# Side-chain substitutions in a nanobody against a bacterial 4'-phosphopantetheinyl transferase

Target, a bacterial 4'-phosphopantetheinyl transferase: MQLQIDPQQVHLWHLYVPEQDDAACEEATMALMTPEERAKHGRFHFARDRRRYLMTRGLIRTLLSRYAPIAPRDWEFESNAYGRPAIANALPQARRLRFNISHSASLMVAALTVEREVGVDVEHTARNAPLEIAEHFFSAKEARALGQLPAGLQPARFWDLWTLKESYIKARGMGLSIPLDRFSFGLDEGGGTAIAFGHDLADDAPQRWRFWRMQPDDAHAVALCIERKTAEDVQIACFKATPLLASVEEFQGTVTRQSPGS

Starting nanobody (VHH): EVQLVESGGGLVQPGGSLTLSCAASGSTFYFYDMAWYRQAPGKKRELVAGIDKEGIADYMDSVKGRFTISRDNAKNSVYLQMNSLRAEDTAVYYCAATLDFRPSSDDDYEYWGQGTLVTVSS

Modelled complex:
């Protein structure tokens, strides 16, 4: 029941959200939520939003309970000045945990680690890539590199850049206060990537961060950003689960791009 | 942060059409889920339609089939196309934005425009 996590690990969880409501699963998930969360659930007018809220809260509360002896309902959260949630429980085993969650279409992804900044982004790529975002909001270097590709290759490059940039912003925990044009990702033909900062972001450094772009299925792109903290590389353990963690399977993630390990 | 400015309100006859626009300031508009709300005189502000950052739209039953919400991320804008307008559509229409899920409660949206008046009368 209890999972172990080393300081040099990141656990990356994948939950595929069912398309249809399951009344028994919904009831069991509601039982894990606080009265305030249940009230918020009841205020959503659109069924799709209610379902996603329910699954997000259920995933986080059940997942965190696998790493510390706190019942799902008893997890406490707070937000930083920019809205990123963090664990507020006083228990040292809980306080050391860091997490970040993202969802797109049917896939929900949660990254967990210990006393490191972490950010994760998932994007459903079987939709039109909003290439105009790159032209208007990415760095000039990124927009130029994207525009030089044949048109058929541009969507995949966009999703690579977008997910990596989102993962970094989430790891920084400063929300939208970091403009997308203030940093750049280089992407090479061999699957390498590296972040570079404009001089405006002098408080940060490329060697602080480690990046992966992962492909969990044909329809989703995932990017993971984690703070290095030491010279040792970070190791990823990938899990997939069903709602309420009714089943859990460890699997080998497919990495399509990564930053240098050392 | 984001600042929102609505436009396009006015006087229109029943059965007519009108397009509302919401211009957002800031380079990070793509990250926001957006919604249109309305408030008729003497009534509570109510949700009309929402569109998430991925472009998925949802509508309240009272406007389904008549209203269309859309977004243009390159122009930092959200639109509400209103067709087959009725007297009960008369209200001040507000654009709203959040980084969270599209909530049903006014308290859950972080940013609001000043509103634009739509009057449907003969």
């Amino acid at each position: 029941m209890q999972l172990q996590i080393d300081p040099q690990q990141v656990h990356l969880w994948h939950l595929y959200v069912p398309e249809q409501d399951d009344a028994a699963c919904e009831e069991a998930t509601m039982a894990l939520m606080t009265p305030e969360e249940r009230a918020k659930h009841g205020r959503f007018h659109f069924a799709r939003d209610r379902r996603r809220y329910l699954m997000t809260r259920g995933l986080i509360r059940t997942l965190l309970s696998r790493y510390a002896p706190i019942a799902p309902r008893d997890w406490e959260f707070e937000s930083n000045a920019y809205g990123r949630p963090a664990i507020a429980n006083a228990l040292p085993q809980a306080r050391r945990l860091r997490f970040n969650i993202s969802h797109s279409a049917s896939l929900m992804v949660a990254a967990l680690t210990v006393e490191r900044e972490v950010g994760v982004d998932v994007e459903h790529t079987a939709r039109n890539a909003p290439l105009e975002i790159a032209e208007h909001f990415f760095s000039a270097k990124e927009a130029r590199a994207l525009g030089q590709l044949p048109a058929g290759l541009q969507p995949a490059r966009f999703w690579d850049l977008w997910t990596l940039k989102e993962s970094y912003i989430k790891a920084r925990g400063m929300g939208l206060s970091i403009p997308l044009d203030r940093f750049s990702f280089g992407l090479d033909e061999g699957g390498g990537t590296a972040i570079a900062f404009g001089h405006d972001l002098a408080d940060d450094a490329p060697q602080r961060w480690r990046f992966w772009r992962m492909q969990p299925d044909d329809a989703h792109a995932v990017a993971l950003c984690i703070e290095r903290k030491t010279a040792e590389d970070v190791q990823i353990a990938c899990f997939k689960a069903t709602p309420l963690l009714a089943s859990v399977e460890e699997f080998q993630g497919t990495v399509t791009r990564q930053s240098p390990g050392s | 942060e984001v600042q929102l400015v609505e436009s396009g309100g006015g006087l229109v006859q029943p059965g007519g059409s009108l397009t509302l626009s919401c211009a957002a300031s800031g380079s990070t508009f793509y990250f926001y889920d957006m919604a249109w709300y309305r408030q008729a005189p003497g009534k509570k502000r109510e949700l009309v339609a929402g569109i998430d950052k991925e472009g998925i739209a949802d509508y309240m039953d009272s406007v389904k089939g008549r209203f269309t919400i859309s977004r243009d991320n390159a122009k930092n804008s959200v639109y509400l196309q209103m067709n087959s307008l009725r007297a009960e559509d008369t209200a001040v229409y507000y654009c709203a934005a959040t980084l969270d899920f599209r909530p049903s409660s006014d308290d859950d949206y972080e940013y609001w425009g000043q509103g634009t008046l739509v009057t449907v009368s003969s």

Residues are numbered sequentially along each chain, not by an antibody scheme. All structures are computed, and each effect on binding is estimated from the modelled interface rather than measured.

On one side of the site, target residues F44, H45 and F46 form a loop flanked by helices rich in positive charge (K40, R43, R48 and R52). The nanobody meets this basic patch with CDR2, CDR3 and framework residues L47 and M60. Elsewhere, CDR1 covers a hydrophobic target surface that includes I133, W162, L176 and L180, while E54 of CDR2 reaches target S104 and R127.

Each design is made from, and compared with, the baseline, meaning the best sequence so far.

## CDR3 along the basic patch

The first design, S104G in CDR3, leaves predicted binding essentially unchanged. The binder's serine hydrogen-bonds to the backbone of target R43 and rests against H45. Glycine loses the H45 contact but bonds to R43 through its own backbone, and binder S105 now touches R43 too. The serine side chain therefore seems dispensable here. The starting sequence remains the baseline.

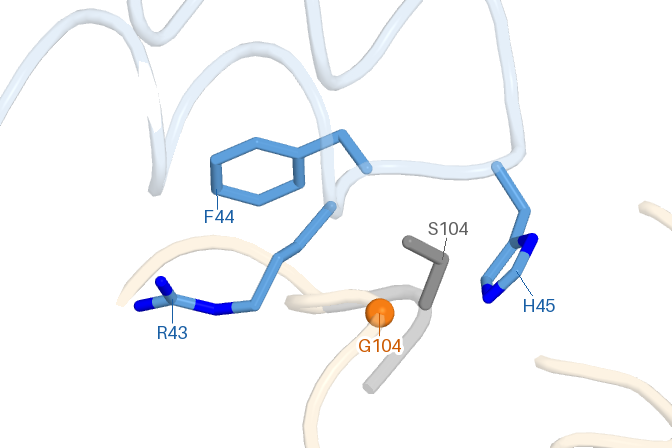
S104G beside target R43, F44 and H45, with the old side chain in gray, the new residue in orange and target residues in blue. Only one of the repeated predictions is pictured each time, with dashes for its possible hydrogen bonds; the description keeps to bonds found in a majority of the models.

F101E, also in CDR3, is predicted to strengthen binding. The phenylalanine lies against target F44, R52, Y53 and H103, whereas glutamate keeps only H103. Smaller adjustments occur elsewhere, with binder F31 exchanging target E166 for F137. A negative charge may suit these basic surroundings, but the contacts alone do not explain the gain. F101E joins the baseline.

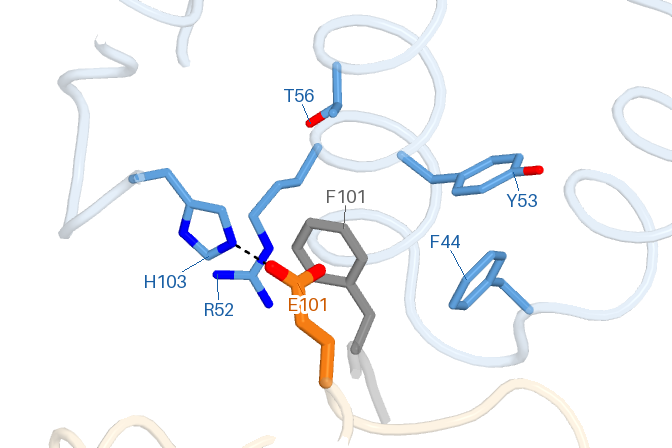
F101E with target F44, R52, Y53, T56 and H103.

## Acidic side chains of CDR2 and CDR3

With E54P in CDR2, the modelled interaction gets much weaker. The glutamate hydrogen-bonds to target S104 and lies against R127, although it also sits near the like-charged E123. Proline retains only the R127 contact. It has no side-chain group for hydrogen bonding and it restricts the backbone, and either cost could outweigh any relief from charge repulsion. E54 stays.

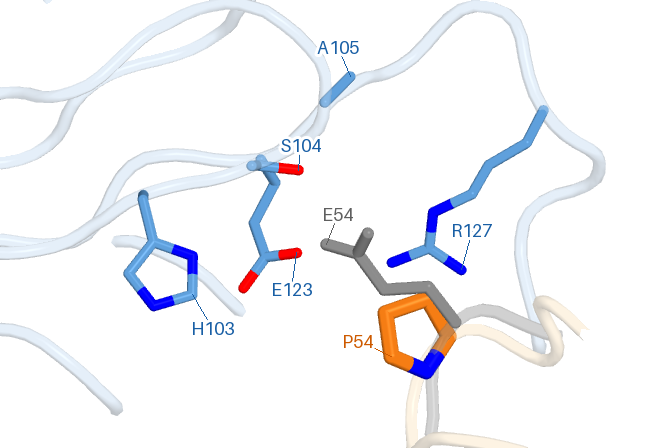
E54P near target H103, S104, E123 and R127.

The design carrying E101Y in CDR3 is predicted to bind worse. Glutamate touches target H103, but tyrosine finds no steady partner, and the nanobody shifts on the target. New salt bridges from binder D52 and D108 to target R52 and R43, respectively, do not make up the difference. Both aromatic residues tried at 101 rank below glutamate, which suggests that a large ring is a poorer fit. The baseline keeps E101.

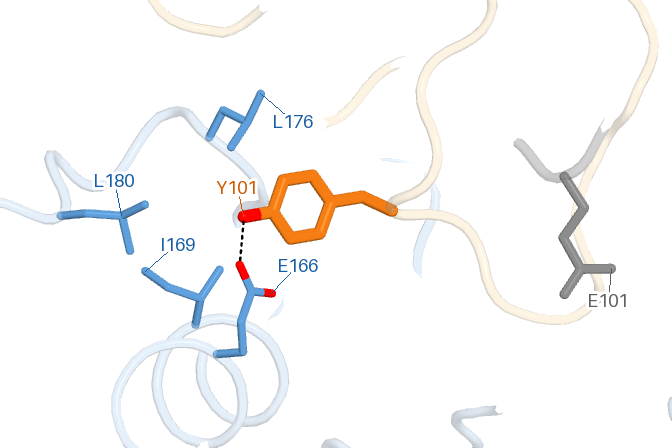
E101Y, with the previous binder overlaid on the new pose and target E166, I169, L176 and L180 drawn.

D58W in CDR2 greatly reduces predicted binding. The aspartate sits against target F46 and forms a salt bridge with R48. Tryptophan makes no consistent contact, and the nanobody adopts a different pose. The charge pair with R48 may help to position the binder, a role that a bulky neutral ring cannot fill. The substitution is dropped.

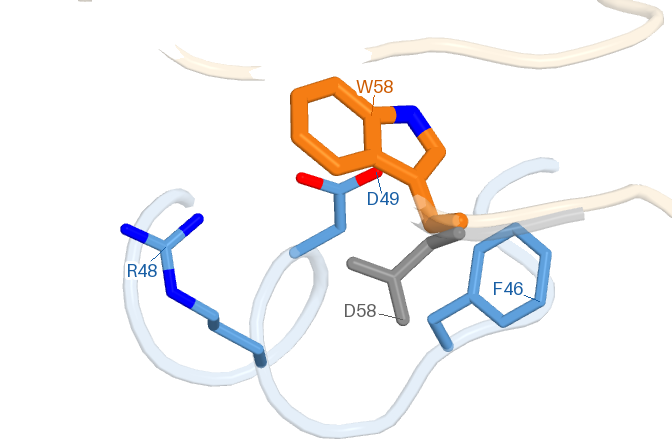
D58W near target F46, R48 and D49, with the previous binder overlaid on the new pose.

## Around the target's F44 loop

R102F in CDR3 is predicted to strengthen binding greatly. In the baseline, the arginine only grazes target F44 and R52. Phenylalanine settles among F44, R52, Y53 and T56, and its backbone hydrogen-bonds to K40. Binder D108 also gains a salt bridge with target K40, and binder L99 meets target L176. The likely explanation is that the ring fills a partly aromatic pocket while a positive charge is removed from an already basic region. The baseline becomes F101E/R102F.

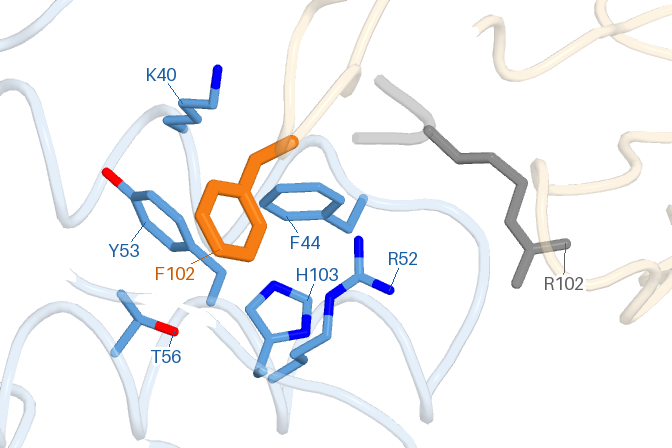
R102F among target K40, F44, R52, Y53 and T56, with the previous binder overlaid on the new pose.

S104W in CDR3 is predicted to be very harmful. In this baseline the serine lies against target K40, R43 and F44, whereas tryptophan reaches a different group: T56, R57, I60, F77 and P85. Meanwhile binder F102 loses its hydrogen bond to target K40 and its contacts with Y53 and T56. The large ring apparently makes its own contacts at its neighbour's expense, and serine is retained.

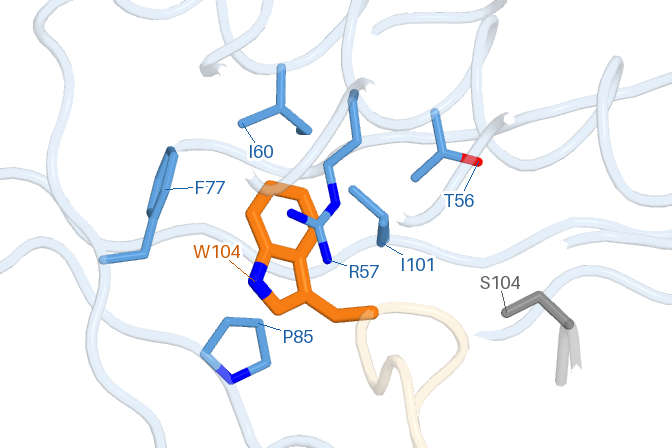
S104W with target T56, R57, I60, F77 and P85, the previous binder being overlaid on the new pose.

The modelled interaction gets much weaker with D58E in CDR2. Glutamate still touches target F46, but the salt bridge with R48 is lost and the binder shifts. The charge is the same, so the extra methylene group presumably misplaces the carboxylate. Together with D58W, this suggests that position 58 depends on reach as well as charge. D58 stays.

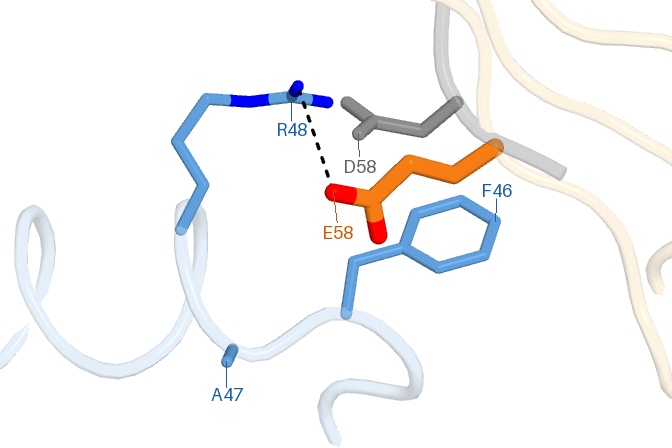
D58E beside target F46, A47 and R48.

Predicted binding is reduced by S104E in CDR3. Glutamate keeps the serine's contacts with target K40, R43 and F44 and adds a salt bridge to R43, while binder D108 loses its bridge to target K40. A new charge pair is thus no guarantee of a net gain, perhaps because the longer side chain is hard to accommodate here. The baseline is unaltered.

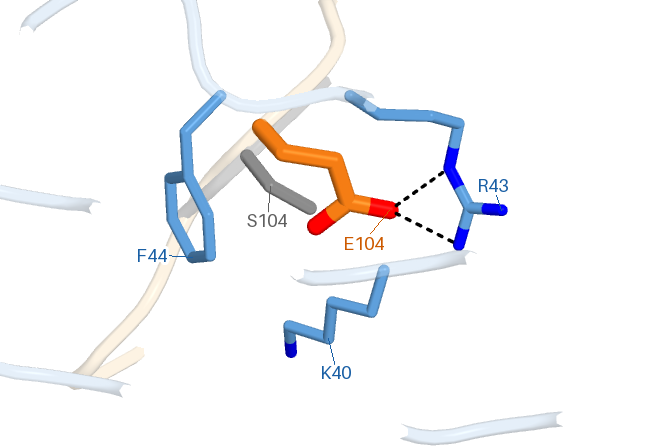
S104E beside target K40, R43 and F44.

S104D, at the same position, is predicted to be harmless but brings no clear gain. Aspartate preserves the serine's packing and forms salt bridges with both target K40 and R43. Across the series, size seems to matter more than charge: glycine (in the starting background) and aspartate match serine, glutamate falls below it, and tryptophan falls far below. Serine remains in the baseline.

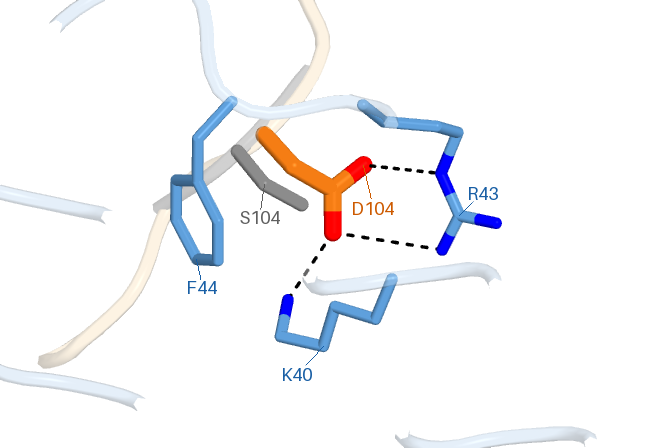
S104D beside target K40, R43 and F44.

## CDR1 and the surfaces it faces

With F31W in CDR1, predicted binding stays about the same. Phenylalanine rests on target W162, L176 and L180. Tryptophan keeps both leucines and trades W162 for F137. This hydrophobic surface appears to accept either ring without rewarding the larger one, and F31 is kept.

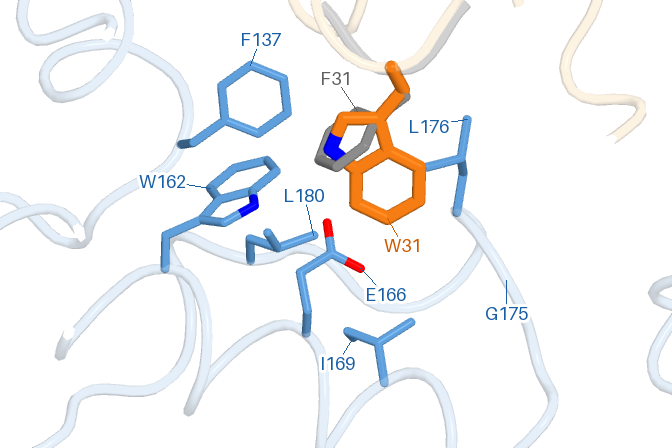
F31W with target F137, W162, L176 and L180.

The design with D33K in CDR1 is predicted to bind better. Aspartate has no steady contact with the target, and lysine only brushes target D49. The bridge between binder D108 and target K40 is lost. Replacing a negative charge with a positive one near D49 may improve the local electrostatics, although so slight a contact cannot establish the cause. D33K is carried forward.

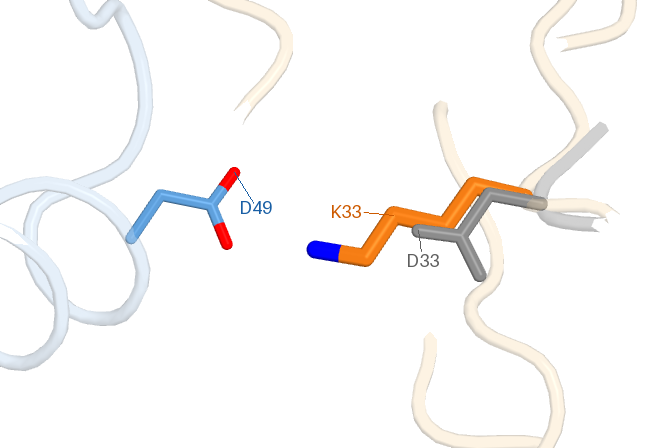
D33K and target D49.

## The target's helix from R48 to T56

F102Q in CDR3 is predicted to weaken binding. Glutamine preserves the backbone hydrogen bond to target K40 and the contacts with F44 and Y53, but loses R52 and T56. Next to it, binder E101 loses its hydrogen bond and packing with target H103. A flexible polar side chain probably fills the pocket less well than a ring, as the earlier arginine also suggests. F102 stays.

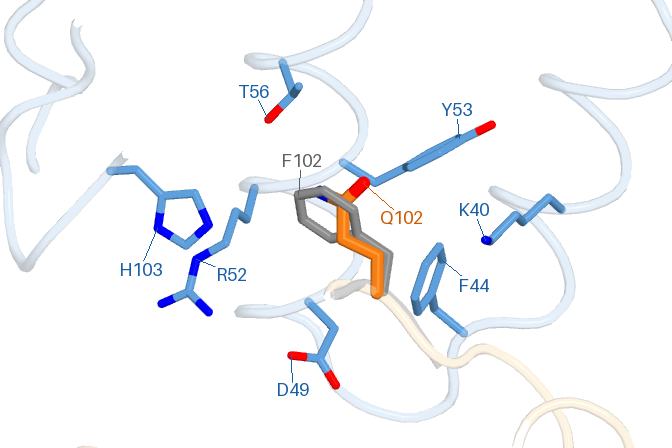
F102Q among target K40, F44, R52, Y53, T56 and H103.

I56E in CDR2 makes little difference to predicted binding. Isoleucine lies against target R48, and glutamate forms a salt bridge with it instead. Binder D52, however, switches its own bridge from target R48 to R52. With binder D52 and D58 already paired to R48, another acid may simply redistribute the partners. The baseline keeps I56.

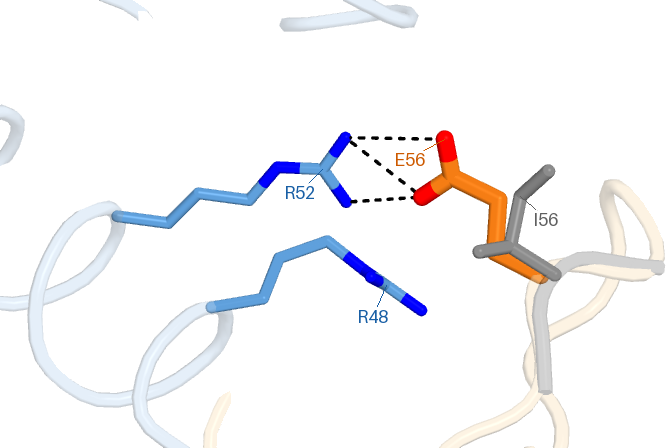
I56E with target R48 and R52.

## The whole interface

The best design is D33K/F101E/R102F. It is predicted to bind far better than the starting nanobody, and its interface is modelled with confidence.

Final sequence: EVQLVESGGGLVQPGGSLTLSCAASGSTFYFYKMAWYRQAPGKKRELVAGIDKEGIADYMDSVKGRFTISRDNAKNSVYLQMNSLRAEDTAVYYCAATLDEFPSSDDDYEYWGQGTLVTVSS

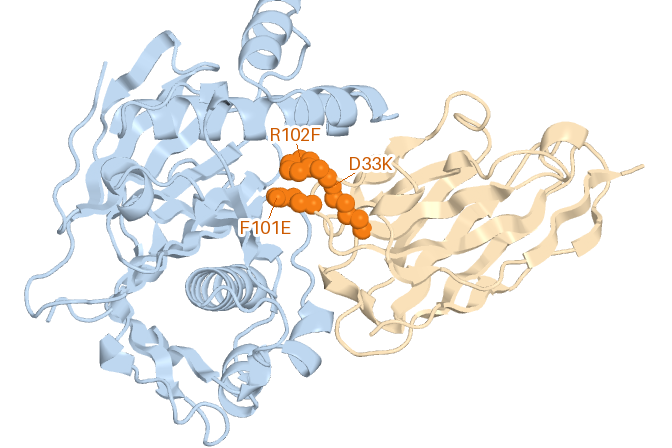
The final complex, with the target in pale blue, the binder in pale orange and the side chains that differ from the start as orange spheres.

The predictions favor an aromatic ring at binder position 102, seated among target F44, R52, Y53 and T56, with glutamate beside it at 101 facing target H103. In CDR2 they favor the short aspartate at 58, paired with target R48, and a glutamate at 54 that hydrogen-bonds to target S104. In CDR1, Y30 and F31 cover the hydrophobic surface, tryptophan serves about as well at 31, and lysine is preferred to aspartate at 33. Position 56 accepts either isoleucine or glutamate.

The same predictions argue against proline at binder position 54, a longer or bulkier residue at 58, an aromatic ring at 101, and arginine or glutamine at 102. They also favor keeping binder position 104 small, where it leaves the packing of F102 undisturbed.